Mutating a minibinder against a bacterial competence transcription factor

The starting design is a helical minibinder of 63 residues, and modelling finds no settled way for it to sit on its target, the genetic competence transcription factor of Haploplasma axanthum (possibly just one domain of it).

Target: MYNQTNTTISLISIRTIKSFSFFQDMEYIVNNEYGSLVYLRKKQIQIKERSLYVINHICKLKLTSLKSYSTGIKLTLDYKYNIPILLNHYLYLCPLGNMQNYETIWVNYKEISNIRLDNEKMILCFYSGNEISIEKNFSFWKQLENKILKIEKYLEKIK

Starting binder: MRKYSGDQLLDVLIMDDMPDEDLDLIHDAYPNDPKLNMNFTKEEKKEILKEAKEIIEELKKEQ

A model of the two together, with the target as the first chain:
Amino acid sequence: MYNQTNTTISLISIRTIKSFSFFQDMEYIVNNEYGSLVYLRKKQIQIKERSLYVINHICKLKLTSLKSYSTGIKLTLDYKYNIPILLNHYLYLCPLGNMQNYETIWVNYKEISNIRLDNEKMILCFYSGNEISIEKNFSFWKQLENKILKIEKYLEKIK
Amino acid sequence: MRKYSGDQLLDVLIMDDMPDEDLDLIHDAYPNDPKLNMNFTKEEKKEILKEAKEIIEELKKEQ
Repeated sequence: MYNQTNTTISLISIRTIKSFSFFQDMEYIVNNEYGSLVYLRKKQIQIKERSLYVINHICKLKLTSLKSYSTGIKLTLDYKYNIPILLNHYLYLCPLGNMQNYETIWVNYKEISNIRLDNEKMILCFYSGNEISIEKNFSFWKQLENKILKIEKYLEKIK
Repeated sequence: MRKYSGDQLLDVLIMDDMPDEDLDLIHDAYPNDPKLNMNFTKEEKKEILKEAKEIIEELKKEQ
């Protein structure tokens, strides 16, 4: 029996999760000493694999990979860094920094309702009411949003 | 004693799109390490990849 409440840590292997719908209400993922902690809208799930492994697994559930998606984006749109991964209408996986940094948080852009500044830190507000503070400025966020818009336009064009 | 942690090996293997079987071998042999530096030069990434592949080959020989 898996303990998937906010009060209990259980070590789940990402490889046992084979349904993409499991991640549709994902808000963000952070690494910790036990692996990575996936924050869904109403619960947290401790995964034994690190965030990069988890993100790559989610990509594979949509028949792609981090490498394949990034290569495609570089080929078609000439973006190399901080590439948002648009998997469907509910899940835009965005690294908030270099994806190979342990501290880099991945967020689901589609779950973010608002952003604000508080004491020179950027606060991401999720539709659930959850909030996180990140060490990025507004310019970083606007560049991310511009990349998302250009990827969306490309995907619409090739329908 | 290996030069790079399991987490450092896994990050490079993932970004080189290595098969899940190879990733699992490394993850099972070297489960979660404490937070370590992941900011590598291109030369360091090549060295990490070489070490990871050598370890994977050794692990496959053991079963």

All structures and binding effects here are computed; none is measured. Each candidate is compared with the parent, the best design so far. Mutations are always in the binder.

Asp20Asn/Leu23Glu alters two residues in the second helix, neither with a known partner. Does this candidate bind more tightly or more loosely than the parent?

Prediction: More loosely. Its placement is also uncertain, so contacts cannot explain the decline, and neither mutation can be singled out.

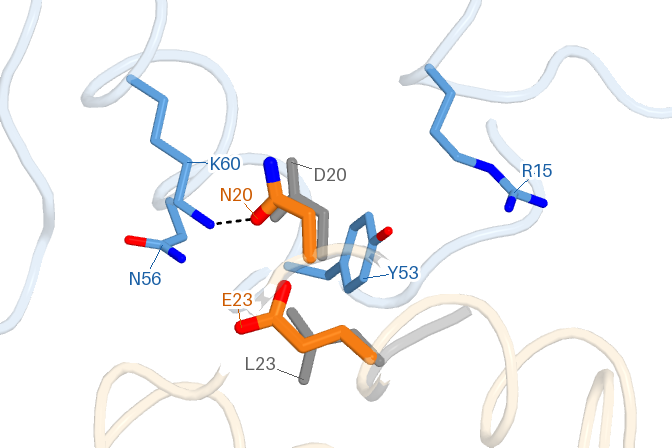
Asp20Asn/Leu23Glu near target Arg15, Tyr53, Asn56 and Lys60, with old side chains gray, new ones orange and target residues blue. In every panel, a dashed line is a polar contact in that particular model; the text counts only contacts that most of the models share.

Asp20Tyr puts an aromatic ring at one of those positions. Does it improve, impair or maintain binding?

Prediction: It likely improves it, and becomes the parent. The binder now has a defined position, with Tyr20 lying against target Arg15 and Tyr53 and hydrogen bonding to His57. A broad ring with a polar tip probably anchors the helix as a short carboxylate cannot.

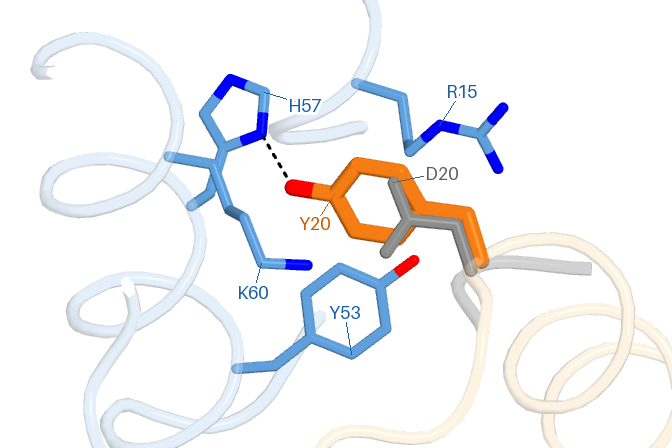
Asp20Tyr with target Arg15, Tyr53, His57 and Lys60.

Ile14, in the first helix, rests against target Leu52, Tyr53 and Asn56. Is Ile14Pro expected to increase affinity?

Prediction: No, a large decrease is expected. The model can no longer place the binder reliably. Proline lacks a backbone NH and may distort the helix while giving up isoleucine's packing.

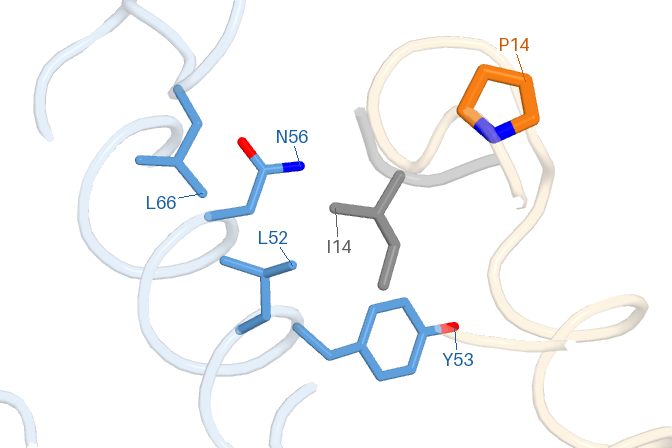
Ile14Pro with target Leu52, Tyr53, Asn56 and Leu66.

What would you anticipate from Ile14Arg, which offers the same three target residues a long, charged side chain?

Prediction: A steep decline, again without a dependable pose. Arginine suits helices, so the likelier trouble is its shape and charge on a largely nonpolar patch.

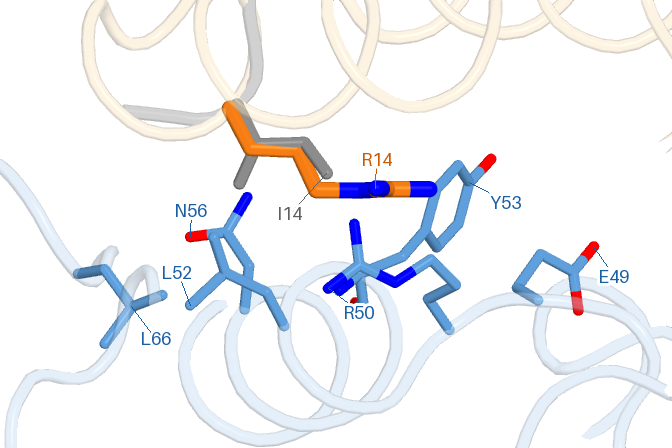
Ile14Arg, overlaid on the parent's pose, with target Arg50, Leu52, Tyr53 and Asn56.

Tyr20 meets target Arg15, Tyr53 and His57, Leu23 leans on Tyr53, and Lys45, in the third helix, hydrogen bonds to Gln100. Could Tyr20His/Leu23Phe/Lys45Leu give a tighter hold?

Prediction: No, the modelled hold is looser and the placement unresolved. Histidine has less reach than tyrosine and leucine cannot make lysine's hydrogen bond, but this candidate cannot separate the three effects.

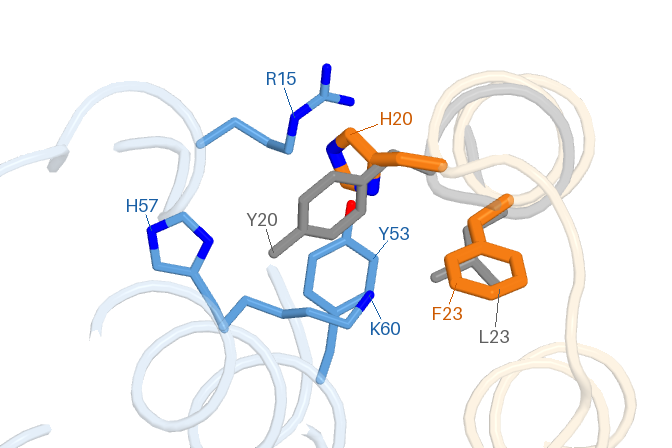
Tyr20His and Leu23Phe, overlaid on the parent's pose, with target Arg15, Tyr53, His57 and Lys60.

Leu23Asn makes that neighbor of target Tyr53 polar. Is binding tighter or looser?

Prediction: Looser, with no clear docking arrangement. A small amide is probably a poor substitute for leucine's hydrocarbon against an aromatic ring.

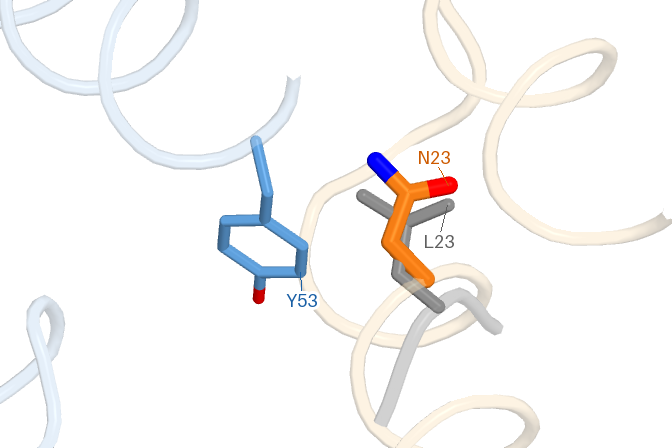
Leu23Asn with target Tyr53.

Leu23Phe, now alone, offers target Tyr53 another ring. Would you estimate that it improves, impairs or maintains binding?

Prediction: It likely impairs it, and the pose becomes uncertain. Hydrophobicity seems insufficient here; leucine's size and shape may matter too. This mutation could account for some of the triple mutant's decline.

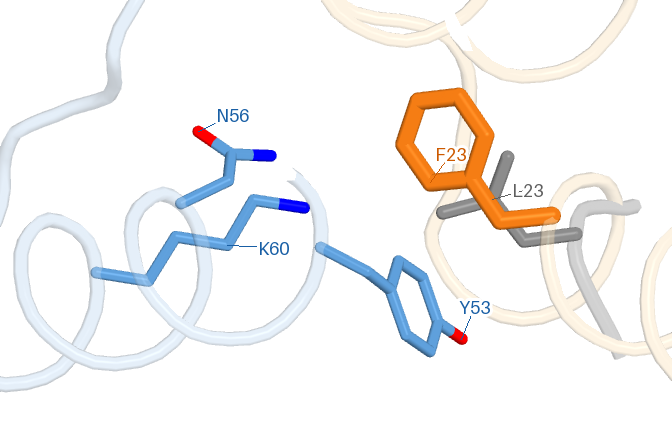
Leu23Phe with target Tyr53, Asn56 and Lys60.

Ile14Leu merely moves a branch in the side chain touching target Leu52, Tyr53 and Asn56. Should affinity rise?

Prediction: No, a large fall is expected, and no reliable pose remains. With proline, arginine and even this isomer faring badly, the site appears to need isoleucine's particular shape.

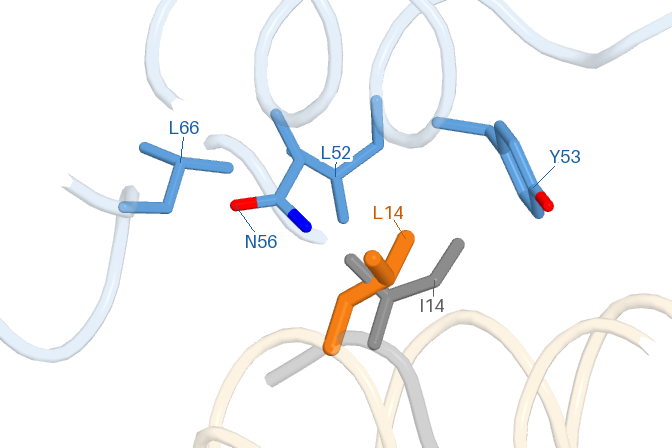
Ile14Leu with target Leu52, Tyr53, Asn56 and Leu66.

His27, in the second helix, lies against target loop residues Lys48 and Glu49. What do you anticipate from His27Phe?

Prediction: A sharp decline, leaving the binder's position in doubt. Phenylalanine keeps a ring but cannot hydrogen bond, which may suit this charged loop poorly.

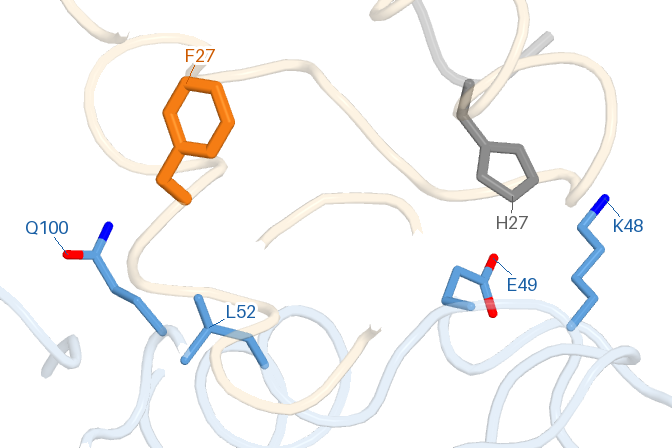
His27Phe, overlaid on the parent's pose, with target Lys48, Glu49, Leu52 and Gln100.

Phe40 sits in a binder loop and has no persistent contact with the target. Could Phe40Leu tighten the hold?

Prediction: Yes, the computed hold is tighter, and the mutation is kept. Leu40 has no lasting partner either, so contacts do not explain the gain. The loop may simply settle differently.

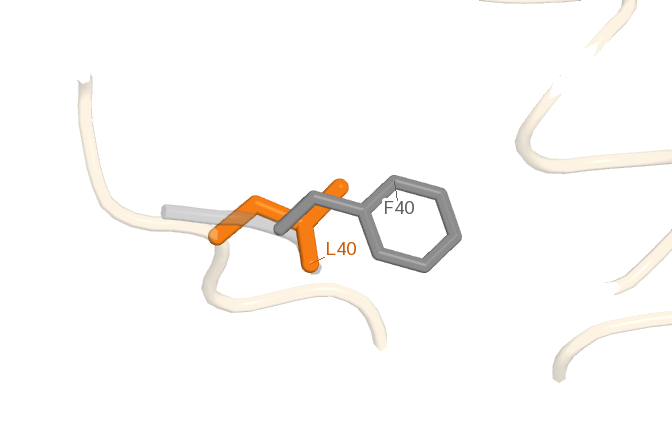
Phe40Leu, with no target residue near enough to draw.

Asp11, in the first helix, touches target Leu52 and Gln100. Does Asp11Gln bind more tightly or more loosely?

Prediction: More tightly, making it the parent. Gln11 stays against Gln100 but leaves Leu52. A neutral side chain may be easier to bury here than a carboxylate.

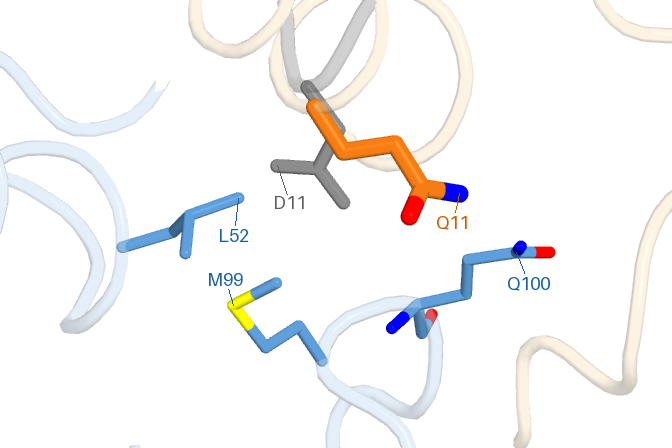
Asp11Gln with target Leu52, Met99 and Gln100.

In the binder's loop, Leu36 rests on target Asn101, Met38 grazes Gln100 and Asn101, and Asn39 hydrogen bonds to Asn98. Does Leu36Ser/Met38His/Asn39Glu improve, impair or maintain binding?

Prediction: It likely improves it, and all three carry forward. Ser36 forms a backbone-to-backbone hydrogen bond with target Tyr102, His38 brushes Asn101, and Glu39 lies against Asn98. Binder Lys35 and Asn37 gain packing on the same target loop, and Gln11 bonds to the backbone of Gln100, although binder Asp17 and Asn32 lose hydrogen bonds. The two loops seem to fit more closely, but no single mutation can take the credit.

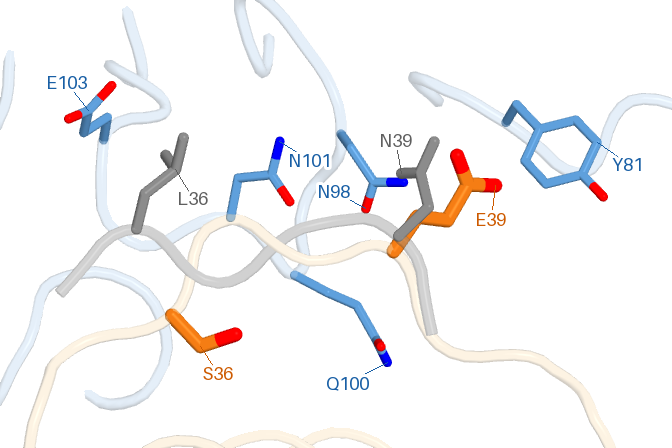
Leu36Ser and Asn39Glu with target Asn98, Gln100, Asn101 and Glu103.

Glu39 now contacts target Asn98, while Lys45 only skims Gln100. Is Glu39Pro/Lys45Ala expected to raise affinity?

Prediction: No, a decrease is expected. Pro39 hardly reaches Asn98, Ala45 has no stable partner, and binder Ser36 and Asn37 lose their hydrogen bonds to the backbone of target Tyr102. Proline may force the loop out of register, though alanine's share is unknown.

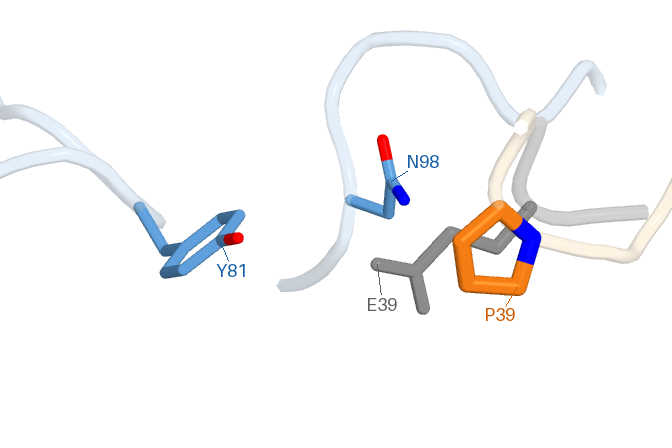
Glu39Pro with target Tyr81 and Asn98.

Gln11 touches target Gln100 and bonds to its backbone, and Glu39 still meets Asn98. What would you anticipate from Gln11Thr/Glu39Thr?

Prediction: An improvement, giving a new parent. Thr11 stays against Gln100 and now hydrogen bonds to target Arg50, while Thr39 makes only glancing contacts. Binder Met15 trades target Leu66 for Gln100, and Asp17 gains packing on Ser65. The bond to Arg50 is a plausible contributor, but neither threonine is tested alone.

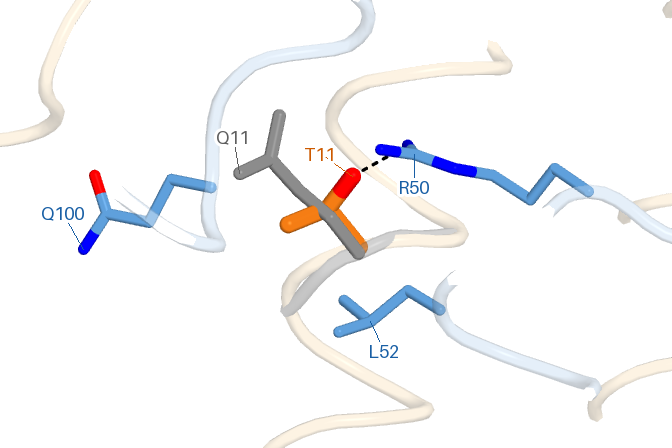
Gln11Thr with target Arg50, Leu52 and Gln100.

Leu10, in the first helix, lies against target Arg50. Asp17, in the following loop, pairs with Lys60, hydrogen bonds to Asn56 and touches Ser65 and Lys67. Asp24, in the second helix, pairs with Arg15 and bonds to Tyr53, but sits near the like-charged Glu49. Could Leu10Ala/Asp17Glu/Asp24Ile strengthen the hold?

Prediction: No, the modelled hold is far looser. Ala10 touches Tyr53 instead, Glu17 retains only Lys67, and Ile24 scarcely meets Arg15 or Glu49. Binder Asp16 also loses its salt bridge to Lys67. The lost polar network probably outweighs some new packing and any relief from repulsion, though the mutations cannot be judged separately.

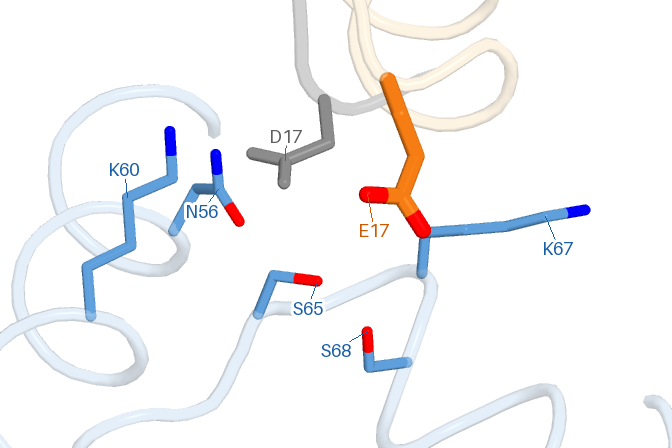
Asp17Glu with target Asn56, Lys60, Ser65 and Lys67.

Asp28, in the second helix, has no regular target partner. Does Asp28Tyr bind more tightly or more loosely?

Prediction: Much more loosely. Tyr28 does reach target Lys48 and hydrogen bonds to Glu49, but the first helix rearranges its contacts. Despite gains at binder positions 7, 10 and 11, Ile14 loses target Tyr53, and Met15 loses Leu52 and Gln100. The new contact at the edge seems to cost more valuable packing at the center.

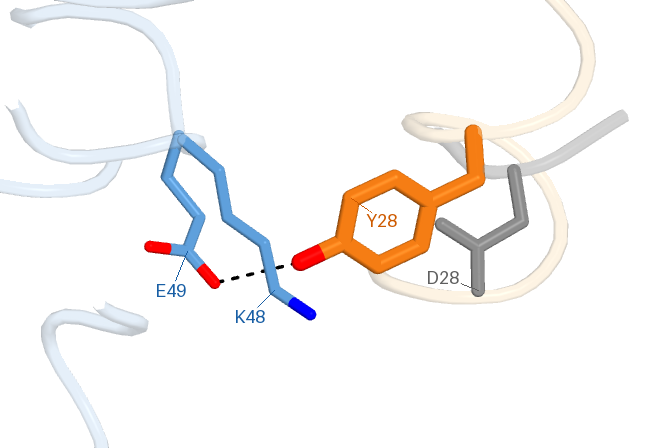
Asp28Tyr with target Lys48 and Glu49.

The best design is therefore the Gln11Thr/Glu39Thr candidate, which differs from the start by Asp11Thr/Asp20Tyr/Leu36Ser/Met38His/Asn39Thr/Phe40Leu. It is predicted to bind far better, with a confidently modelled interface.

Final binder: MRKYSGDQLLTVLIMDDMPYEDLDLIHDAYPNDPKSNHTLTKEEKKEILKEAKEIIEELKKEQ

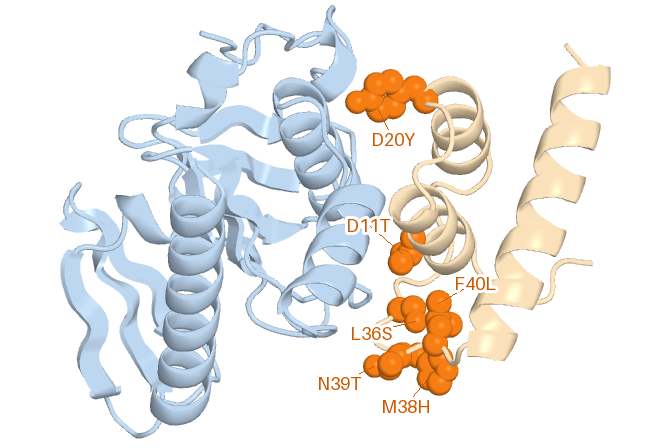
The final complex, with the target pale blue, the binder pale orange and side chains that differ from the start as orange spheres.

What does this target want? The predictions favor closely fitted packing around its helical Leu52 and Tyr53, supplied by binder Ile14, Met15 and Leu23, with Tyr20 reaching Arg15 and His57. Around that center they favor acidic side chains facing basic ones: binder Asp7, Asp16, Asp17 and Asp24 pair with target Arg50, Lys67, Lys60 and Arg15, respectively. They also favor a neutral, polar residue at binder position 11, histidine at 27 to bond with the backbone of target Lys48, and a loop whose Ser36, Asn37 and Leu40 hydrogen bond along target Gln100 to Glu103, largely through backbone atoms.

The predictions argue against replacing Ile14 or Leu23, even with other hydrophobic residues, and against phenylalanine at 27 or tyrosine at 28. Less certainly, because these come from combined mutations, they discourage disturbing Asp17 and Asp24 or putting proline at 39.